Substitutions in a nanobody designed against AP complex subunit sigma

The target is the eukaryotic AP complex subunit sigma: MIRCFLVINNFGKPRLIKFYERLSNEERQKAIEDAYRLVSKRLDDLCNFVEDDNLFGGDSQLIYRHFATLYFIVICDKAESELGILDLIQVYVETLDKSFENVCELDIIFNQQKAGLILDQMITGGLVLETNSQEIVTKYKELERSMKQQEKESSNKNAGGTTGSYNKSPRAF

The starting nanobody, numbered sequentially along its chain, is: QVQLQESGGGLVQAGGSLRLSCAASGSTVSKNVVTWYRQAPGKQREWVATMGKGGYTLYASSVEGRFTLSRDNAKNTVYLQMNSLKPEDTAVYYCNLDRSLKLYWGQGTQVTVSS

The two are predicted to dock like this:
Amino acid sequence: MIRCFLVINNFGKPRLIKFYERLSNEERQKAIEDAYRLVSKRLDDLCNFVEDDNLFGGDSQLIYRHFATLYFIVICDKAESELGILDLIQVYVETLDKSFENVCELDIIFNQQKAGLILDQMITGGLVLETNSQEIVTKYKELERSMKQQEKESSNKNAGGTTGSYNKSPRAF
Amino acid sequence: QVQLQESGGGLVQAGGSLRLSCAASGSTVSKNVVTWYRQAPGKQREWVATMGKGGYTLYASSVEGRFTLSRDNAKNTVYLQMNSLKPEDTAVYYCNLDRSLKLYWGQGTQVTVSS
Repeated sequence: MIRCFLVINNFGKPRLIKFYERLSNEERQKAIEDAYRLVSKRLDDLCNFVEDDNLFGGDSQLIYRHFATLYFIVICDKAESELGILDLIQVYVETLDKSFENVCELDIIFNQQKAGLILDQMITGGLVLETNSQEIVTKYKELERSMKQQEKESSNKNAGGTTGSYNKSPRAF
Repeated sequence: QVQLQESGGGLVQAGGSLRLSCAASGSTVSKNVVTWYRQAPGKQREWVATMGKGGYTLYASSVEGRFTLSRDNAKNTVYLQMNSLKPEDTAVYYCNLDRSLKLYWGQGTQVTVSS
């Protein structure tokens, strides 16, 4: 089973966090810090696999890929295939790229809900549901259309005009 | 096949100016993130400046106010204008291009600032 999926930048700043088991805030923060420490210490982009018996109280493996400024990290039990998890990470990045058109770190920072919902089409409850990138995009677009219709209906109900929209500063790092 | 070529490095006296160029082929600089790094002998590579897809710019505190990014889309080139150069700016300057979370690096250009 997949225990968590983390996206963390080169400086240790989390960009996406998904836990598939119940953890306290302290346990979540420790998992993030440990994951970053393990991947950033490697300094060799060729190392995609890290065993650490202390992750999640033991019996876990950490599998990751480094894409540009981002570490894509999966912590799972030892029942998961290492190559299967590497392929899953690759499919997620390809799906993000299809969805954002030349995806970059800023797209994830400003669209964390979208990035998370795309991942939810692939993984639910620590189980891999879908690995076909085009099917994931299709399911996300259907979900996005449904959310936009619900937002339009709520806005019409409130008849109170538009909320002020401010473009978020790129400096929100 | 994405390729980057840096140019414009050289020897300059302190207080002088240089303009570095990062010319790209196989990808469009305006649709991707282009970043300048530098590496002095015996030191780790450090971030200098970044130009994002929308043309926004970010600078390291050590160069802010002295270095300016610009872009020529017709030439598919990003420029780093370096003013008020100091001996501590001496390094090999590298550009990279981030397309779809994949990095492409140039070979680097030497900048030497004499006191």

All structures and binding effects described here come from computation rather than measurement.

When Asp98→Arg/Ser100→Trp/Leu101→Val is modeled on the starting nanobody, our first baseline, the complex is greatly destabilized. In the baseline's CDR3 loop, Ser100 hydrogen-bonds to target Asp97 and Asn102, while Leu101 nestles among target Phe67, Ala68, Leu70, Phe72, Val103 and Cys104. Valine may underfill this hydrophobic pocket and tryptophan may crowd its rim, but the variant has no reliable pose to confirm either idea.

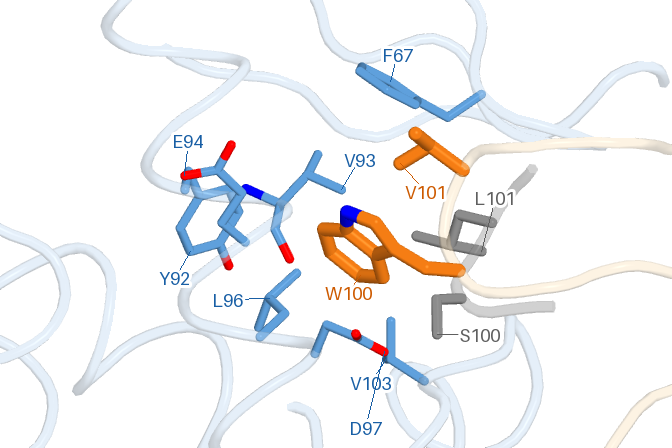
Leu101→Val/Ser100→Trp is overlaid on the earlier pose, with old side chains gray, new ones orange and target residues, including Phe67, Asp97 and Val103, blue. Only one of the repeated predictions is pictured each time, with dashes for its possible hydrogen bonds; the text goes by what most predictions agree on, which may be fewer bonds.

Lys53→Glu/Leu101→Ile/Leu103→Trp makes predicted binding much weaker. The baseline's Lys53, in CDR2, forms a salt bridge with target Asp107, so glutamate would plausibly turn attraction into repulsion. The other substitutions reshape the pocket-filling side chain and add bulk beside target Ala68. The variant cannot be placed confidently, and their separate effects remain unknown.

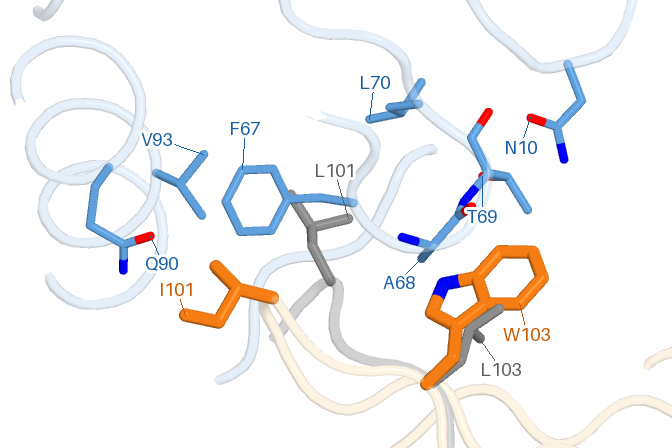
Leu101→Ile/Leu103→Trp is overlaid on the earlier pose near target Phe67, Ala68 and Leu70.

Relative to the baseline, Asp98→Ile/Ser100→Thr makes the modeled interaction far weaker. Binder Asp98 only grazes target Ala68, and threonine retains the hydroxyl that serine offers target Asp97 and Asn102, so the contacts do not readily explain why no dependable pose emerges. Both new residues branch close to the backbone, which might distort CDR3.

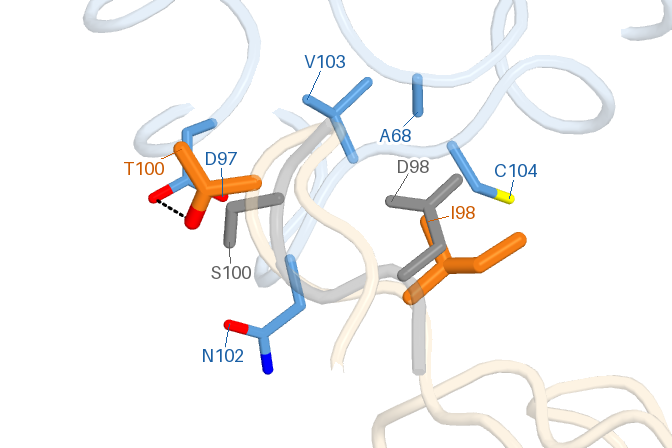
Ser100→Thr/Asp98→Ile is shown with target Ala68, Asp97 and Asn102.

With Tyr56→Arg/Ser100→Tyr, the computed complex seems much more loosely bound. The baseline's Tyr56, in CDR2, rests against target Leu106, a nonpolar partner probably less suited to arginine. Meanwhile, tyrosine at binder position 100 holds its hydroxyl much farther out than serine and may miss the original hydrogen bonds. The variant's placement is uncertain.

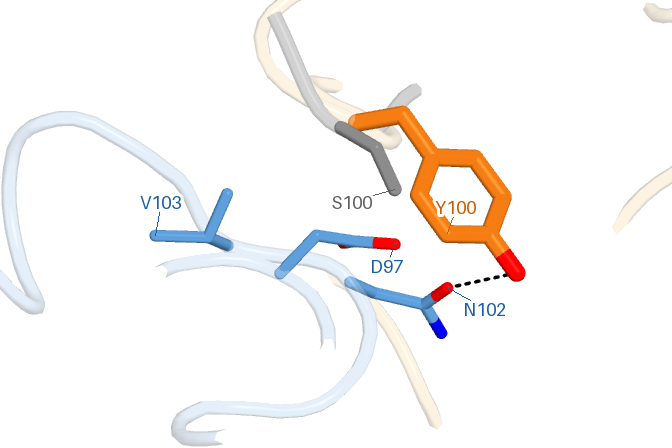
Ser100→Tyr is shown beside target Asp97, Asn102 and Val103.

The Leu101→His/Lys102→Arg variant's predicted affinity decreases sharply, and no convincing arrangement is found. Binder Lys102 hardly reaches target Ala68, and arginine preserves its charge. Suspicion therefore falls more on the histidine, whose polar ring would be costly to bury in the pocket that leucine occupies.

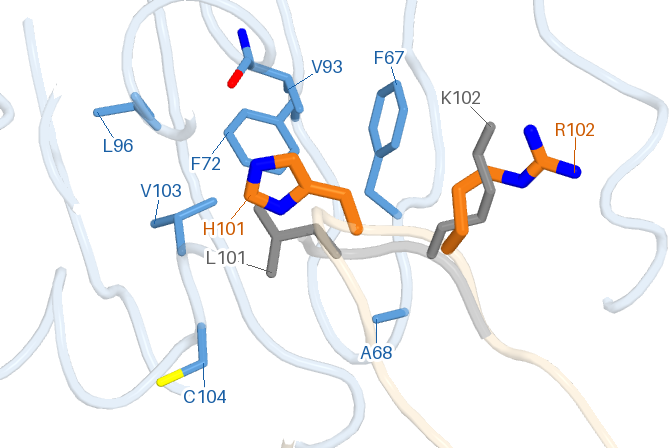
Leu101→His/Lys102→Arg is superimposed on the earlier pose near target Phe67, Ala68 and Phe72.

If Asp98→Glu/Leu101→Met is made, binding is expected to be poorer. Binder Glu98 now lies against target Ala68 and Cys104. Met101 keeps leucine's backbone hydrogen bonds to target Ala68 and Val103 and reaches target Val93, but gives up packing against Ala68 and Phe72. The pocket appears able to accommodate methionine, and either substitution could account for the decline.

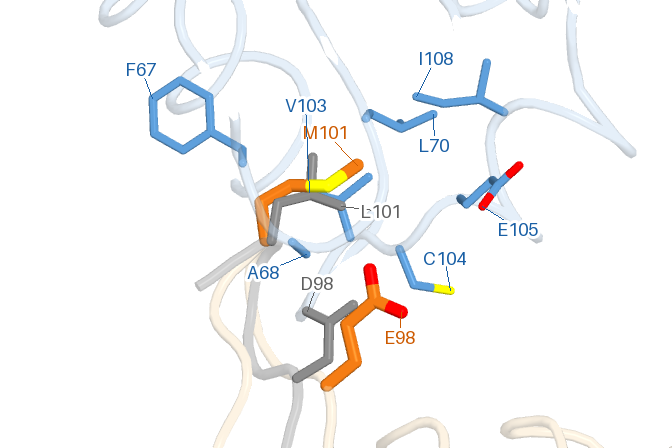
Leu101→Met/Asp98→Glu is shown among target Phe67, Ala68, Leu70 and Cys104.

When Tyr56→Leu/Leu101→Tyr is modeled, the complex is strongly destabilized and has no trustworthy pose. The nanobody loses an aromatic surface next to target Leu106 and gains one where it enters the pocket. Tyrosine's rigid ring and hydroxyl may fit badly in a space that accepts leucine or methionine.

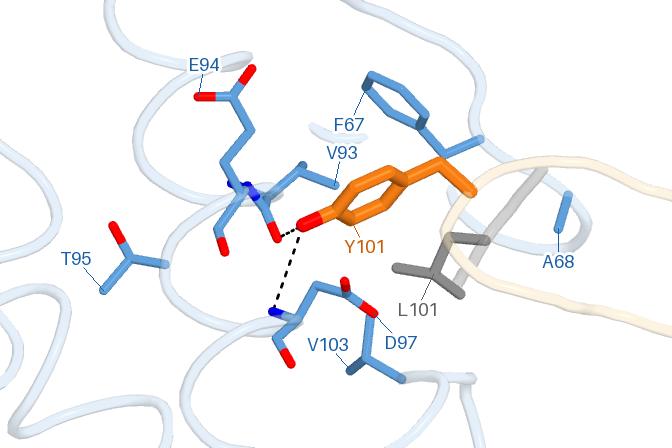
Leu101→Tyr is shown with target Phe67, Val93 and Val103.

Asn32→Arg/Tyr56→Arg makes computed binding far weaker. The baseline's Asn32, in CDR1, just brushes target Asn102, and its Tyr56 covers target Leu106. Long, charged arginines could crowd the former site and poorly match the latter, although the variant's geometry is too uncertain to tell.

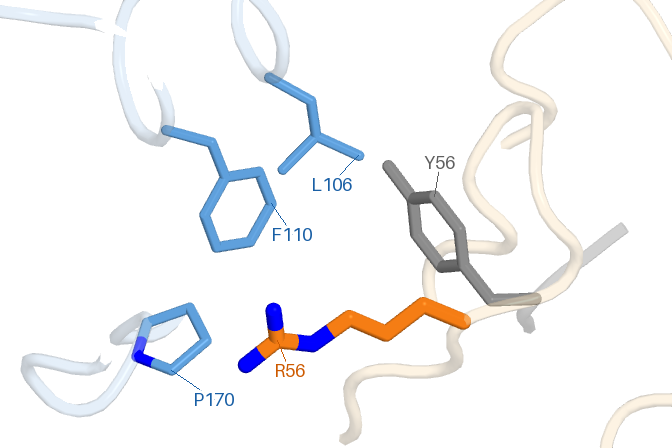
Tyr56→Arg is shown near target Leu106, Phe110 and Pro170.

Relative to the baseline, Ser100→His/Leu101→Met makes the predicted interaction stronger. Binder His100 keeps a hydrogen bond to target Asp97, lies against both Asp97 and Asn102, and bonds to the latter through its own backbone. Binder Met101 reaches target Val93 while retaining Phe72, though packing against Ala68 and the backbone bond to Val103 are lost. Binder Asn32 also gains a hydrogen bond to target Asn102. A closer fit across the pocket and its polar rim may explain the gain, and this variant becomes the baseline.

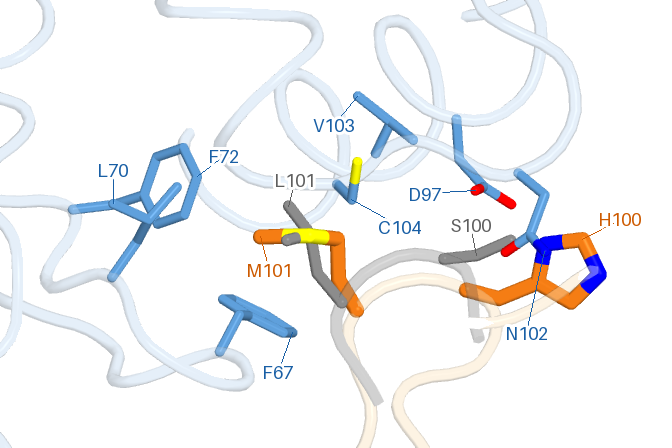
Leu101→Met/Ser100→His is shown with target Phe67, Phe72, Asp97 and Asn102.

With Asn32→Tyr/Leu103→Gly, the modeled complex seems far more loosely bound. Tyrosine replaces the small amide that now bonds to target Asn102, and glycine removes the side chain resting on target Ala68. Glycine may also make CDR3 floppier. Any of these effects could explain the lack of a well-defined pose.

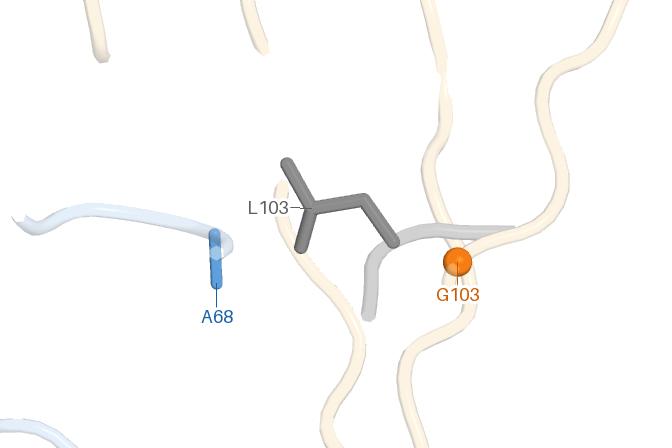
Leu103→Gly is shown beside target Ala68.

The His100→Ser/Met101→Leu/Lys102→Arg variant's computed affinity decreases. Serine still hydrogen-bonds to target Asp97 and Asn102 but lacks histidine's packing, leucine falls short of target Val93, and binder Asn32 loses its hydrogen bond. Arginine, like lysine, only skims target Ala68, so undoing the histidine and methionine pair is the likelier cause.

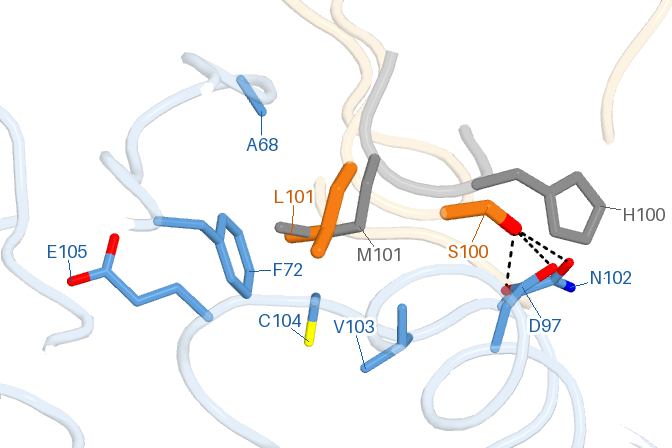
Met101→Leu/His100→Ser is shown among target Phe72, Asp97, Asn102 and Val103.

If Lys53→Val/Asp98→Gln is made, binding is predicted to be much poorer. Valine cannot reproduce lysine's salt bridge to target Asp107 or its hydrogen bond to the target's Asn102 backbone. The nanobody shifts, and its Met101 loses contact with target Leu70. Binder Gln98 meets target Ala68 and bonds to the Val103 backbone, while binder Leu58 meets target Leu106, but these additions apparently cannot replace the lysine's anchoring.

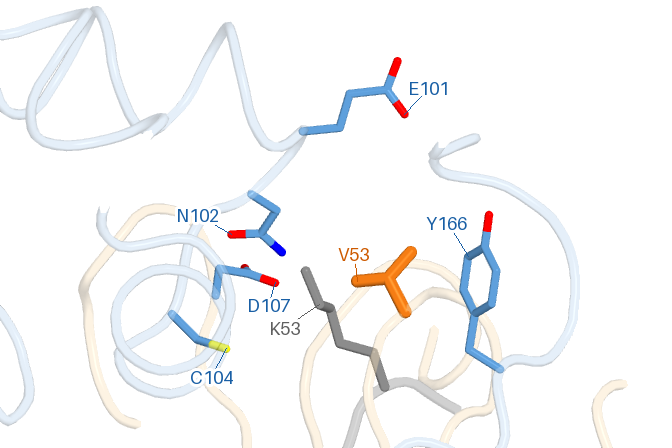
Lys53→Val is shown with target Glu101, Asn102 and Asp107.

When Leu58→Arg/Arg99→Lys is modeled, the complex is essentially unaffected. Neither leucine nor arginine at binder position 58 holds a persistent target contact here, and position 99 stays positively charged and only lightly touches target Asn102. Such peripheral positions plausibly tolerate these changes. The baseline stays as it is.

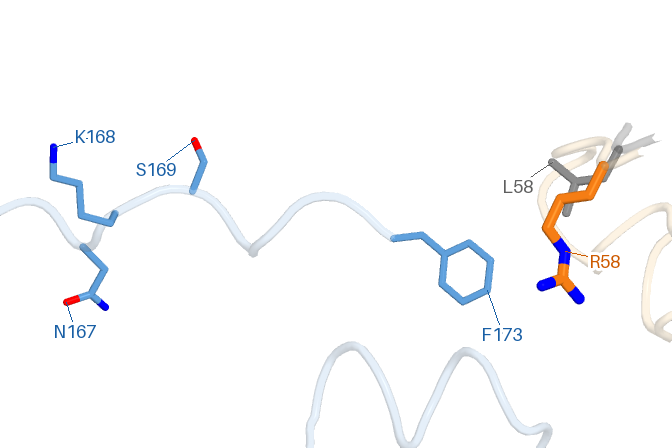
Leu58→Arg is shown near target Asn167, Lys168 and Phe173.

Val33→Thr/His100→Ser/Lys102→Arg makes predicted binding weaker. Threonine in CDR1 preserves valine's contact with target Cys104, but histidine's packing disappears, binder Asn32 again loses its bond to target Asn102, and binder Met101 loses target Phe72. New contacts, from binder Thr50 to target Phe173 and from binder Lys53 to the target backbone at Phe100 and Glu101, do not compensate. This suggests histidine matters even with methionine present, though its removal is not tested alone.

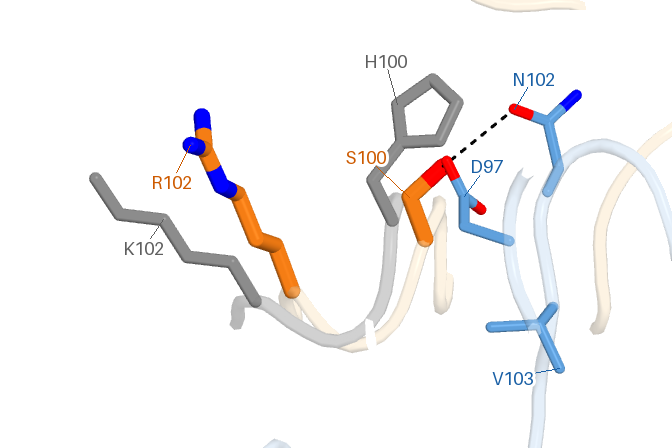
His100→Ser/Lys102→Arg is shown with target Asp97, Asn102 and Val103.

Relative to the baseline, Gly52→Tyr/Leu58→Ile makes the computed interaction stronger. Where glycine offers no lasting contact, binder Tyr52 lays a ring against target Leu106, while binder Tyr56 largely lets go of that residue. Binder Ile58 only grazes target Phe173. The new tyrosine may cover the nonpolar surface better, but the effects are not separated, and both substitutions enter the baseline.

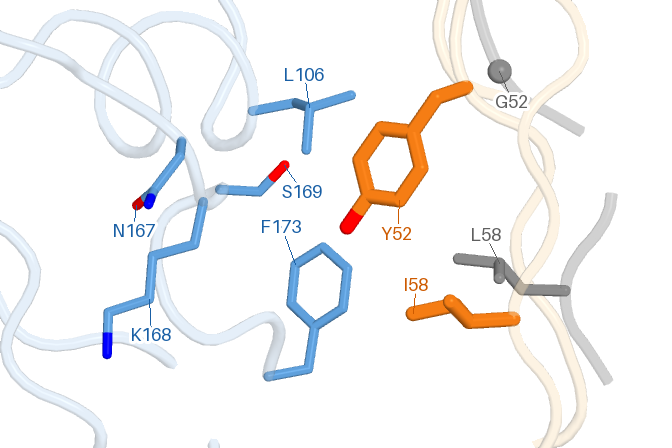
Leu58→Ile/Gly52→Tyr is shown near target Leu106 and Phe173.

With Tyr52→Arg/Ile58→Thr/Arg99→Lys, the predicted complex seems much more loosely bound and lacks a credible pose. The lysine substitution has already appeared in a neutral variant, which points toward CDR2. There, a charged side chain replaces the ring against target Leu106, and threonine further reduces the nonpolar surface.

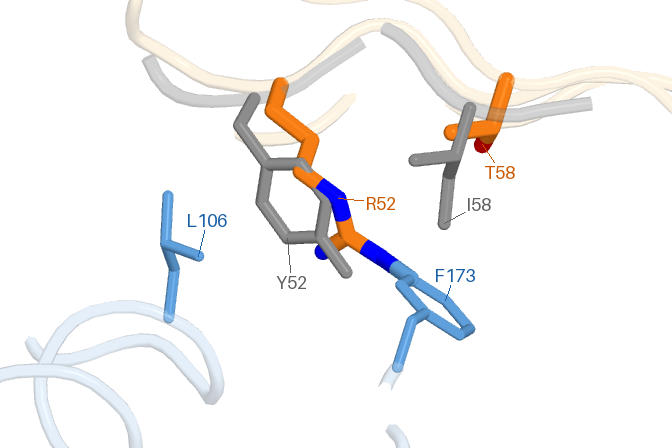
Tyr52→Arg/Ile58→Thr is shown beside target Leu106 and Phe173.

The Tyr52→Arg/Tyr56→Phe/Arg99→Gln variant's modeled affinity drops steeply, again without a reliable placement. Binder positions 56 and 99 have only marginal contacts in the baseline. Arginine at 52 is shared with the previous variant, strengthening the inference that it is a poor replacement for tyrosine beside target Leu106.

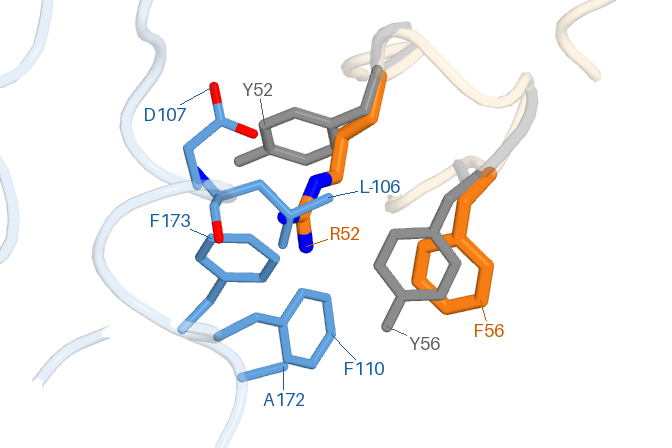
Tyr52→Arg/Tyr56→Phe is overlaid on the earlier pose near target Leu106, Asp107 and Phe110.

If Val33→Thr/Tyr56→Trp/Tyr59→Asn is made, binding is expected to be better. The broader ring of binder Trp56 spans target Leu106 and Phe110. Binder Tyr52 now also lies against target Cys104 and Asp107 and hydrogen-bonds to the latter. Binder Thr33 keeps its contact with target Cys104, while position 59 still has no steady partner. Tryptophan is a plausible contributor, though not an isolated one, and all three substitutions are kept.

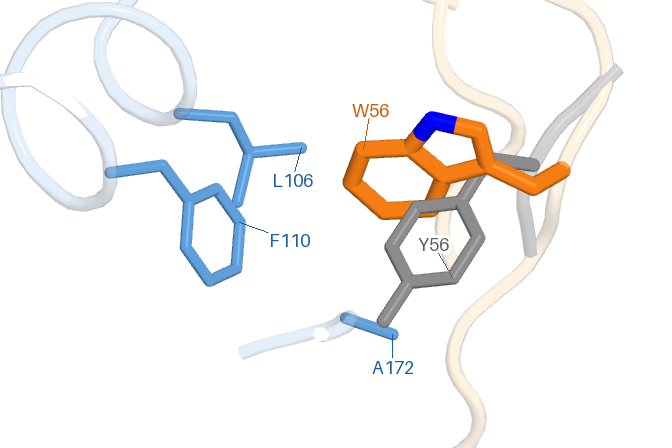
Tyr56→Trp is shown near target Leu106, Phe110 and Ala172, with the old binder overlaid on the new pose.

The best design overall carries Val33→Thr/Gly52→Tyr/Tyr56→Trp/Leu58→Ile/Tyr59→Asn/Ser100→His/Leu101→Met. It has a confidently modeled interface and is predicted to bind far better than the starting nanobody. Its sequence is: QVQLQESGGGLVQAGGSLRLSCAASGSTVSKNTVTWYRQAPGKQREWVATMYKGGWTINASSVEGRFTLSRDNAKNTVYLQMNSLKPEDTAVYYCNLDRHMKLYWGQGTQVTVSS

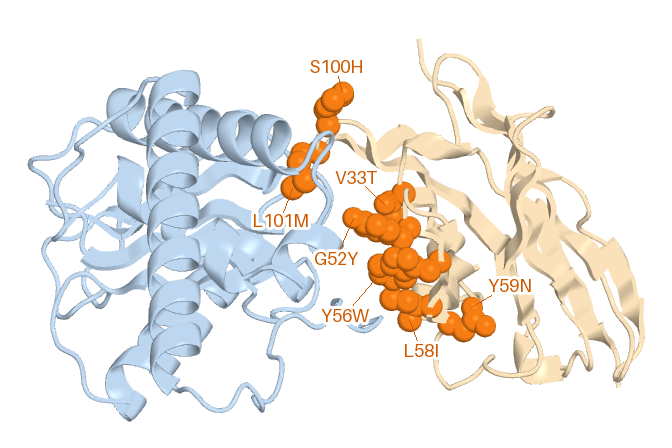
The whole final complex is shown with the target pale blue, the binder pale orange and side chains that differ from the start as orange spheres.

The predictions favor a binder whose CDR3 fills the hydrophobic pocket around target Phe67, Leu70, Phe72, Val93 and Val103 while engaging its polar rim. The preferred pairing is flexible, nonpolar methionine at binder position 101 with histidine at 100, which both packs and hydrogen-bonds at target Asp97 and Asn102. In support, the binder's Asn32 offers an amide to target Asn102, its Leu103 covers target Ala68, and a small valine or threonine at 33 meets target Cys104.

In CDR2, the predictions favor positively charged Lys53 opposite target Asp107, with aromatic Tyr52 and Trp56 over the patch formed by target Leu106 and Phe110. Binder Ile58 adds nonpolar contact with that patch in the final model.

They disfavor variants that remove or reverse the charge at binder position 53, put arginine at 52 or 56, place valine, isoleucine, histidine or tyrosine at 101, or use threonine, tyrosine or tryptophan at 100. Variants with bulky residues at 32, or with Asp98 or Leu103 of the binder replaced, also fare poorly. Because every variant combines substitutions, each of these single-position preferences remains an inference.